The target is a ChrR Cupin-like domain-containing protein.

Target sequence: MNLYDDSHWQEASEYGSGAEKKTLRDENGKKTILLRLPENFHMANHTHVTTEQHFILDGEYKSEGKVYHKGDYQVFSAHENHGPLESEKGALVLVVWDSYQPKN

Starting minibinder sequence: SEERRERIRQLIQDFIEDTREEIRLLPANILQFIRNYLKAKKEAKSGEEARKALEELIEKIRQRIKFFIENITIITEYLIRELAKQ

Modelled complex:
């Protein structure tokens, strides 16, 4: 699968309006997607039950007041509140989730 | 066996605990979105600004509900997969 071609894009409804994804891996609770954020994208605060890693491949986004550009990396720990996330010009992000583990 | 029964009890308890936390977080987050909207409406300088603030609130709530559903789905699928192993 080519990461940058125009095929295999799906709506990423969990991220909200205009976001799209390619699913690269989805097995045994481990997931990897390529996430494309549109211009003027906004996502409000949320909690996620899996640890989520972001690898910024193109564009930029602002997360909790800090701007992340191509080449930046961020990790969002499971069970913590995250956000808001904004992108004026859009972004391309490789996203990797750990398998879910109960909080205990 | 006793080991299997104990594992099943633990799986159910984990499901209840993580689901309960998600149910607690959703209204807390929505209430914060509403408070922020009420402030923006009070500070709005025109009907258009007030209308935009309302549309943003609705979209934030819609997005937050989608994440709640995704979280519950993940927790539930884990329970089902683990139970199938027993």
């Amino acid at each position: 699968m080519n990461l940058y071609d125009d095929s295999h894009w799906q709506e990423a409804s969990e991220y909200g309006s205009g976001a799209e994804k390619k699913t690269l891996r989805d097995e045994n609770g481990k997931k990897t997607i390529l996430l494309r954020l549109p211009e003027n994208f906004h996502m409000a605060n949320h909690t996620h039950v899996t640890t989520e890693q972001h690898f910024i491949l193109d564009g930029e986004y602002k997360s909790e007041g800090k701007v992340y550009h191509k080449g930046d990396y961020q990790v969002f720990s499971a069970h913590e509140n995250h956000g808001p996330l904004e992108s004026e010009k859009g972004a391309l992000v490789l996203v990797v989730w750990d398998s879910y583990q109960p909080k205990n | 066996s006793e080991e299997r029964r104990e594992r099943i009890r633990q799986l159910i308890q984990d499901f209840i605990e993580d689901t309960r936390e998600e149910i607690r977080l959703l209204p807390a987050n929505i209430l914060q979105f509403i408070r922020n909207y009420l402030k923006a409406k009070k500070e709005a300088k025109s009907g258009e600004e007030a209308r935009k603030a309302l549309e943003e609130l609705i979209e934030k709530i819609r997005q937050r509900i989608k994440f709640f559903i995704e979280n519950i789905t993940i927790i539930t699928e884990y329970l089902i997969r683990e139970l199938a192993k027993q």

Nothing here is measured: all structures and effects on binding are computed predictions.

## Variant 1: position 25

Problem: How does editing binder Leu25 to Phe affect affinity relative to the starting sequence?

Solution: It is predicted to outperform the start by a wide margin. On the binder's first helix, leucine touches only target Thr47, while the larger ring also reaches target His79 and Glu80, probably bridging these loops better. Binder Glu22 and Asn29 gain hydrogen bonds to target Thr47 and Asn81, respectively. This becomes the parent sequence, the base for further edits until a variant beats it.

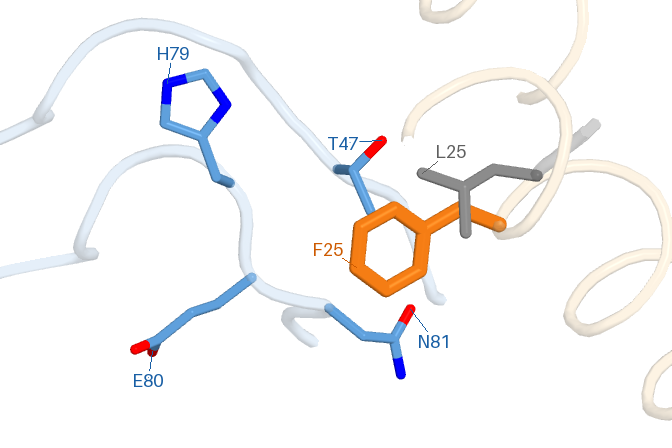
Leu25 to Phe, with the old side chain gray, the new one orange, and target Thr47, His79, Glu80 and Asn81 blue. Dashes in these pictures mark polar contacts in a single prediction; the text goes by what most predictions agree on, which may be fewer bonds.

## Variant 2: position 67

Problem: True or false: with Phe67 to Leu, the binder no longer binds as well as the parent sequence.

Solution: True, predicted binding is far weaker. From the second helix, phenylalanine rests against target Met43 and His46, but leucine reaches only His46. It seems to give up packing without offering another interaction in return.

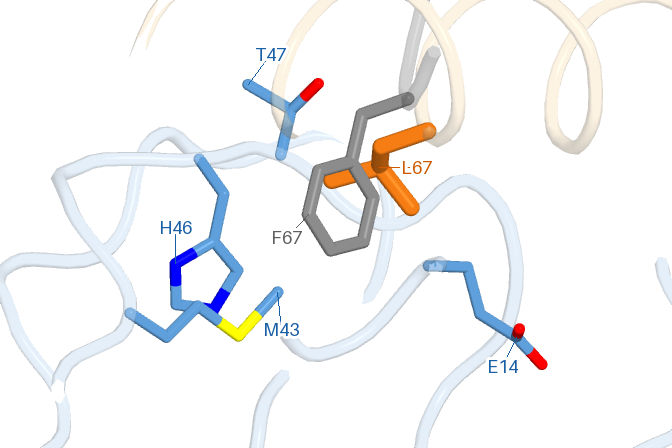
Phe67 to Leu, with target Glu14, Met43, His46 and Thr47.

## Variant 3: positions 29, 71 and 78

Problem: What consequence do Asn29 to Ser, Asn71 to Tyr and Tyr78 to Phe have for binding?

Solution: Modelled binding becomes weaker. The shorter Ser29 loses the hydrogen bond to target Asn81. On the second helix, Tyr71 reaches target Trp97 and still bonds to the backbone of target Thr47, but no longer to its side chain. Phe78 keeps the packing against target Tyr100 and Pro102. Lost hydrogen bonds may explain the decline, though no edit is isolated.

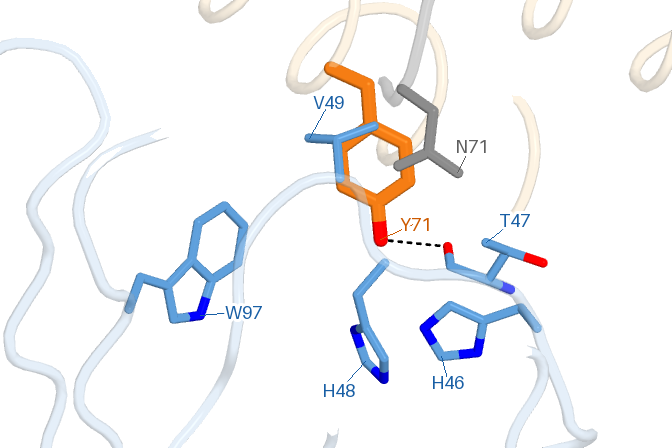
Asn71 to Tyr, with target Thr47, His48, Val49 and Trp97.

## Variant 4: positions 18, 33 and 60

Problem: Characterise the binding outcome of Asp18 to Met, Phe33 to Gln and Lys60 to Asn.

Solution: Predicted binding is severely impaired, and no reliable bound arrangement emerges. In the parent sequence, Asp18 hydrogen-bonds to target Tyr100 and the backbone of target Lys103, a role methionine is ill suited to. Phe33 covers target Ala44 and Asn45, and Lys60 touches target His42 and Ala44. Disturbing any of these could contribute.

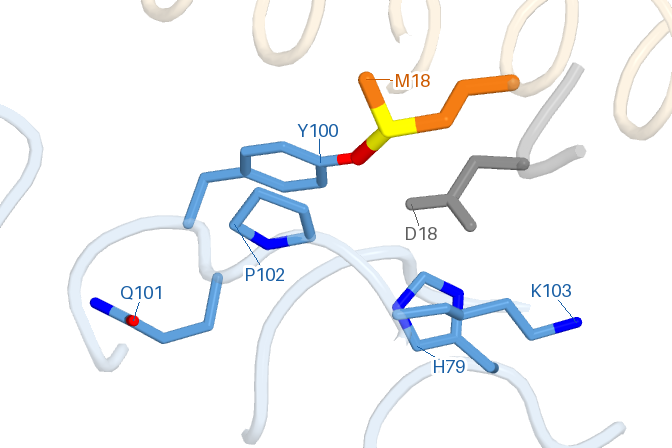
Asp18 to Met, with target Tyr100, Pro102 and Lys103.

## Variant 5: positions 17, 60 and 64

Problem: Is this binder improved by Glu17 to Asp, Lys60 to Asp and Arg64 to Ser?

Solution: It appears so, as predicted binding strengthens. Where lysine only leaned on target His42 and Ala44, Asp60 hydrogen-bonds to the histidine, as binder Glu56 now does too. A short carboxylate may suit that polar ring. Asp17 newly grazes target Asn104, while Ser64 gives up arginine's contacts with target His46 and Thr47. The edits enter the parent sequence together and share the credit.

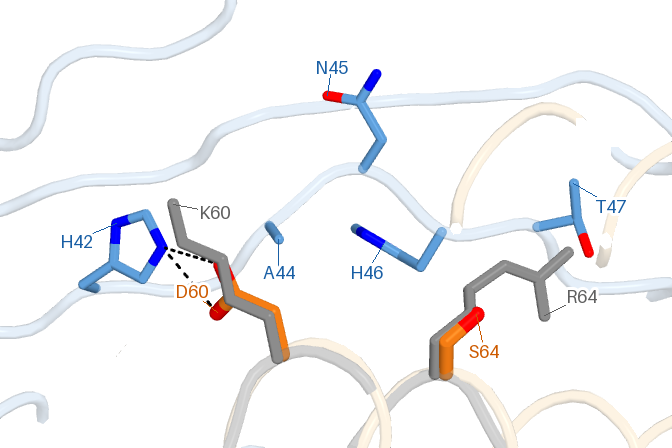
Lys60 to Asp and Arg64 to Ser, with target His42, Ala44, His46 and Thr47.

## Variant 6: position 56

Problem: How does the Glu56 to Arg variant compare with the parent sequence in affinity?

Solution: Their computed affinities match closely. Both second-helix side chains touch and hydrogen-bond to target His42, which suggests that the sign of the charge matters little here. Glu56 stays.

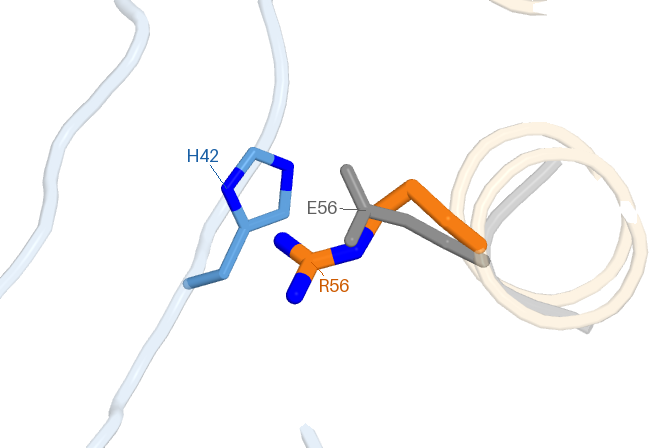
Glu56 to Arg, with target His42.

## Variant 7: position 56 again

Problem: True or false: with Glu56 to Asp, the binder no longer binds as well as the parent sequence.

Solution: False, it is expected to bind about as well. The shorter aspartate loses steady contact with target His42, so that interaction looks dispensable from this position. The edit is not kept.

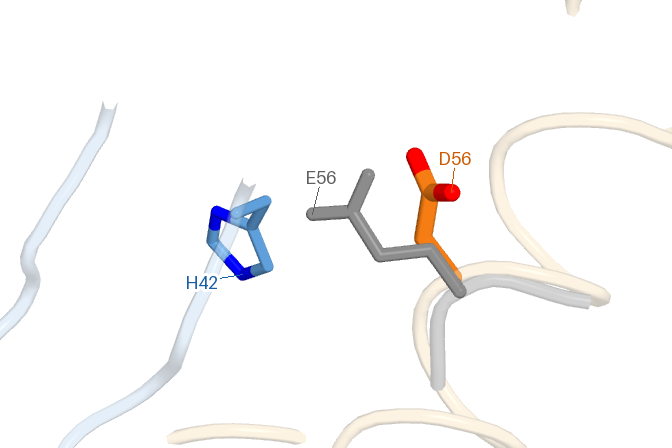
Glu56 to Asp, with target His42.

## Variant 8: positions 60, 71 and 74

Problem: What do Asp60 to Ala, Asn71 to Ala and Ile74 to Val do to binding?

Solution: Predicted binding becomes much weaker. Alanine's methyl group cannot replace the hydrogen bonds from Asp60 to target His42, or from Asn71 to target Thr47 and Val49. Val74 still touches target Val49 and Tyr100, so the alanines are the likelier causes.

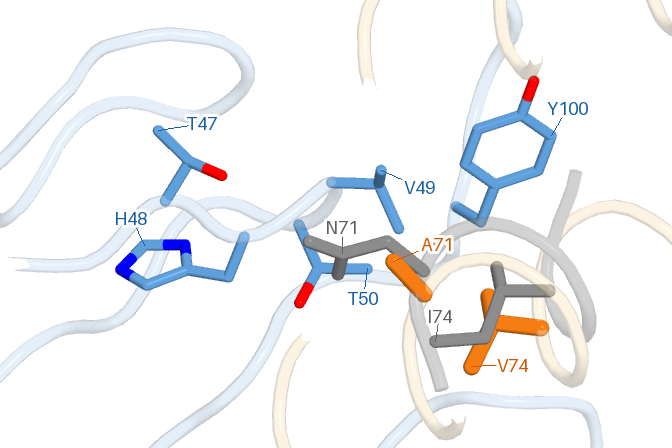
Asn71 to Ala and Ile74 to Val, with target Thr47, Val49 and Tyr100.

## Variant 9: position 17

Problem: Characterise the binding outcome of Asp17 to Glu.

Solution: Modelled binding is essentially unchanged, and Asp17 stays. The longer glutamate turns a glancing contact with target Asn104 into a hydrogen bond, to no evident benefit. This reversal suggests that variant 5 owes its gain to position 60, position 64 or both.

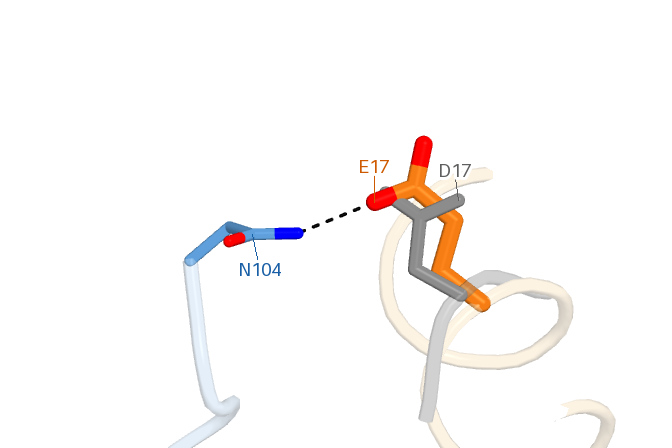
Asp17 to Glu, with target Asn104.

## Variant 10: positions 14, 71 and 78

Problem: Is this binder improved by Asp14 to Tyr, Asn71 to Tyr and Tyr78 to Lys?

Solution: It appears not: predicted binding worsens sharply, with no dependable complex to inspect. In the parent sequence, Asp14 and Tyr78 both meet target Pro102, and Asn71 bonds to the target's Thr47 loop. The edits may disrupt both patches at once.

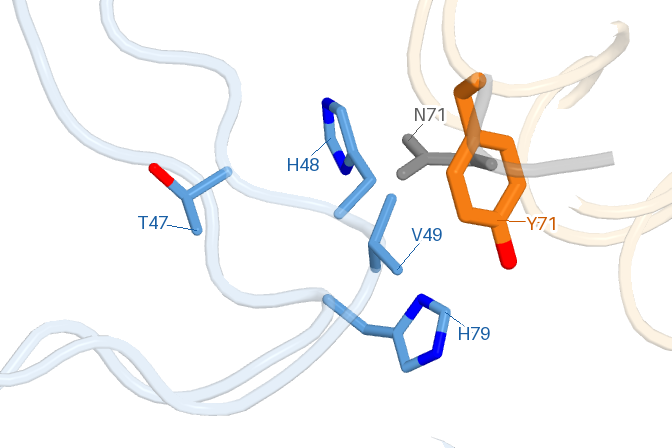
Asn71 to Tyr, with target Thr47, His48, Val49 and His79.

## Variant 11: positions 18, 63 and 71

Problem: How does a variant with Asp18 to Leu, Gln63 to Thr and Asn71 to Tyr compare with the parent sequence?

Solution: Its predicted affinity falls far short, and its placement on the target is uncertain. Gln63 only skims the target in the parent sequence, so replacing the hydrogen-bonding Asp18 and Asn71 is the more plausible cause.

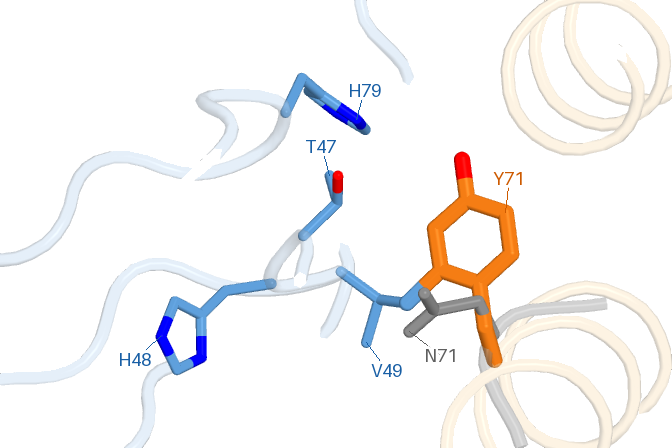
Asn71 to Tyr, with target Thr47, His48, Val49 and His79.

## Variant 12: position 63

Problem: True or false: with Gln63 to Ser, the binder no longer binds as well as the parent sequence.

Solution: False, computed binding is about equal. Serine trades glutamine's faint contacts for a hydrogen bond to the backbone of target Glu14, while binder Glu56 loses its bond to target His42. Gln63 stays.

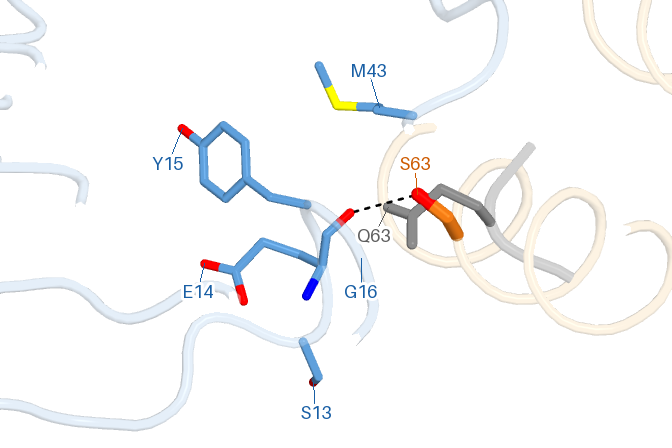
Gln63 to Ser, with target Ser13 through Gly16 and Met43.

## Variant 13: position 63 again

Problem: What consequence does Gln63 to Pro have for binding?

Solution: Next to none is predicted. Proline settles against target Met43, which glutamine only brushed. Although proline often strains a helix, this site seems tolerant. The parent sequence is unchanged.

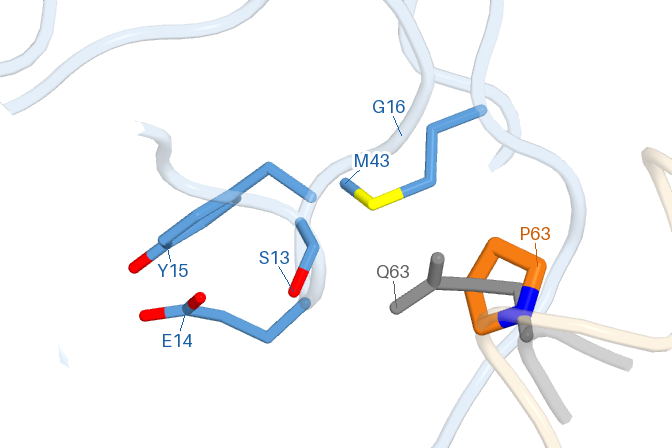
Gln63 to Pro, with target Ser13 through Gly16 and Met43.

## Variant 14: positions 14, 56 and 67

Problem: Characterise the binding outcome of Asp14 to Asn, Glu56 to Arg and Phe67 to Asn.

Solution: Predicted binding improves, and all three edits join the parent sequence. Asn14 still touches target Pro102, and Arg56 touches target His42 without a hydrogen bond. Asn67 exchanges the ring's packing against target Met43 and His46 for hydrogen bonds to the backbone and side chain of target Thr47. An amide may thus compensate where leucine could not, though this edit is not tested alone.

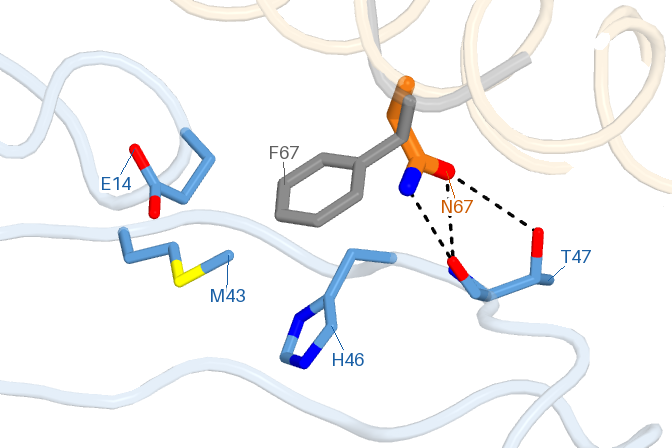
Phe67 to Asn, with target Glu14, Met43, His46 and Thr47.

## Variant 15: positions 70, 71 and 78

Problem: Is this binder improved by Glu70 to Tyr, Asn71 to Tyr and Tyr78 to Leu?

Solution: It appears not, as modelled binding worsens. Glu70 hardly met the target, whereas Tyr70 bonds to target Lys31 and touches Trp97. Leu78 retains its predecessor's partners. However, Tyr71 loses the bond to target Thr47's side chain, and binder Asn67 stops bonding to that residue altogether. The added bulk may unsettle this polar network.

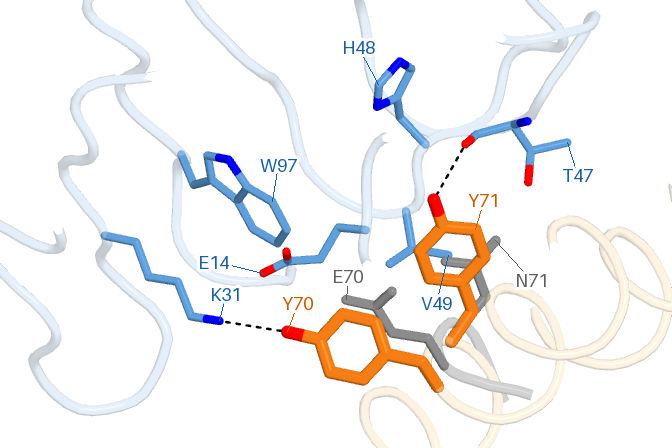
Asn71 to Tyr and Glu70 to Tyr, with target Lys31, Thr47, Val49 and Trp97.

## Variant 16: position 22

Problem: How does the Glu22 to Tyr variant compare with the parent sequence in affinity?

Solution: It is predicted to fall short. On the first helix, glutamate bonds to target Thr47 and touches Val49. Tyrosine loses that bond, but packs more widely and hydrogen-bonds to target His48 and His79. The contacts do not readily explain the decline.

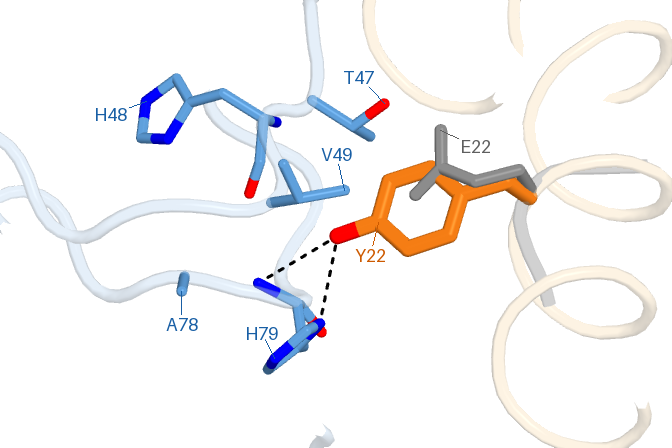
Glu22 to Tyr, with target Thr47, His48, Val49 and His79.

## Variant 17: positions 56, 60 and 67

Problem: True or false: with Arg56 to Glu, Asp60 to Glu and Asn67 to Phe, the binder no longer binds as well as the parent sequence.

Solution: True, it is expected to bind less well. Glu56 only grazes target His42, and Glu60 preserves aspartate's contacts. Phe67 returns to target Met43 and His46, forfeiting the bonds to Thr47. This again suggests that Asn67 helps, without isolating it.

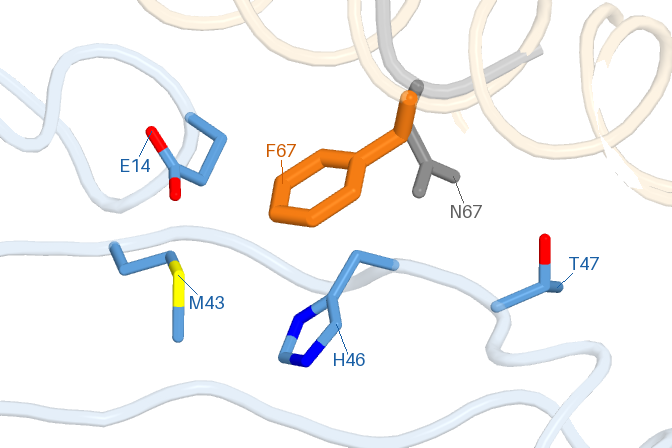
Asn67 to Phe, with target Glu14, Met43, His46 and Thr47.

## Variant 18: positions 22, 25 and 71

Problem: What consequence do Glu22 to Tyr, Phe25 to Ser and Asn71 to Leu have for binding?

Solution: Computed binding becomes far weaker. The small Ser25 loses the ring's packing against target Glu80 and Asn81 and scarcely reaches Thr47. Tyr22 and Leu71 touch target Thr47 but no longer hydrogen-bond to it. These combined losses probably loosen the hold on that loop.

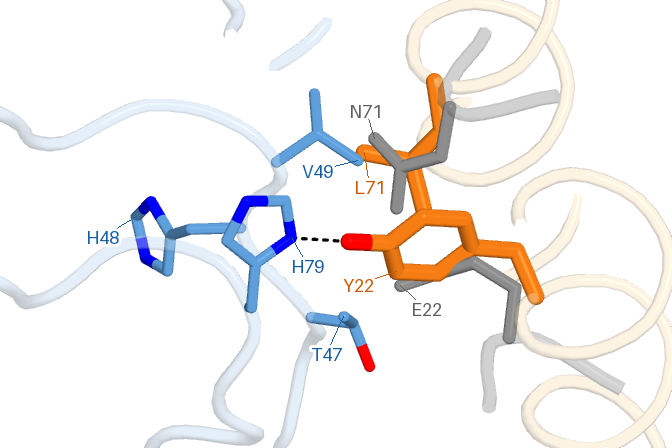
Glu22 to Tyr and Asn71 to Leu, with target Thr47, His48, Val49 and His79.

## What the predictions favor

Variant 14 is the best overall, with far stronger predicted binding than the start. It carries Asp14 to Asn, Glu17 to Asp, Leu25 to Phe, Glu56 to Arg, Lys60 to Asp, Arg64 to Ser and Phe67 to Asn.

Final sequence: SEERRERIRQLIQNFIDDTREEIRFLPANILQFIRNYLKAKKEAKSGEEARKALERLIEDIRQSIKNFIENITIITEYLIRELAKQ

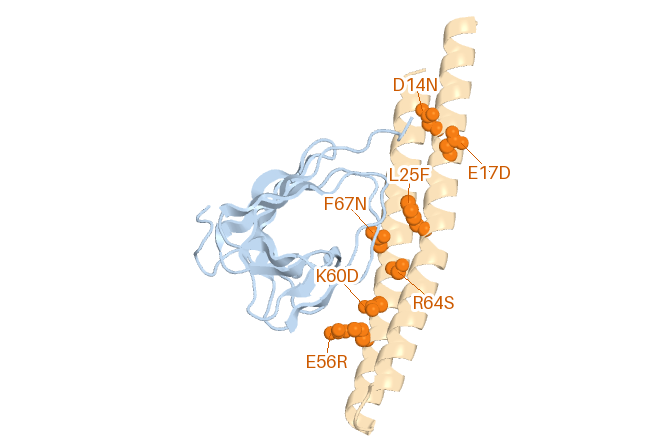
The final complex, with the target pale blue, the binder pale orange, and side chains that differ from the start as orange spheres.

The predictions favor surrounding target Thr47 with hydrogen-bonding side chains, namely binder Glu22, Asn67 and Asn71, alongside an aromatic ring at position 25, the clearest single gain. On one flank, binder Asp60 bonds to target His42, and Phe33 covers target Ala44 and Asn45. On the other, binder Asp18 bonds to target Tyr100 and Lys103, while binder Ile74, Ile75 and Tyr78 form a hydrophobic surface against target Val49, Tyr100 and Pro102. Support for these flanks comes from modelled contacts and combined edits.

Binder positions 17, 56 and 63 tolerate the single edits tried. The predictions disfavor leucine at 67, tyrosine at 22, and every variant that replaces Asp18 or Asn71, although those replacements always come with other edits. Around target Thr47, they favor keeping well-placed hydrogen bonds over trading them for a bulkier side chain that touches more of the target.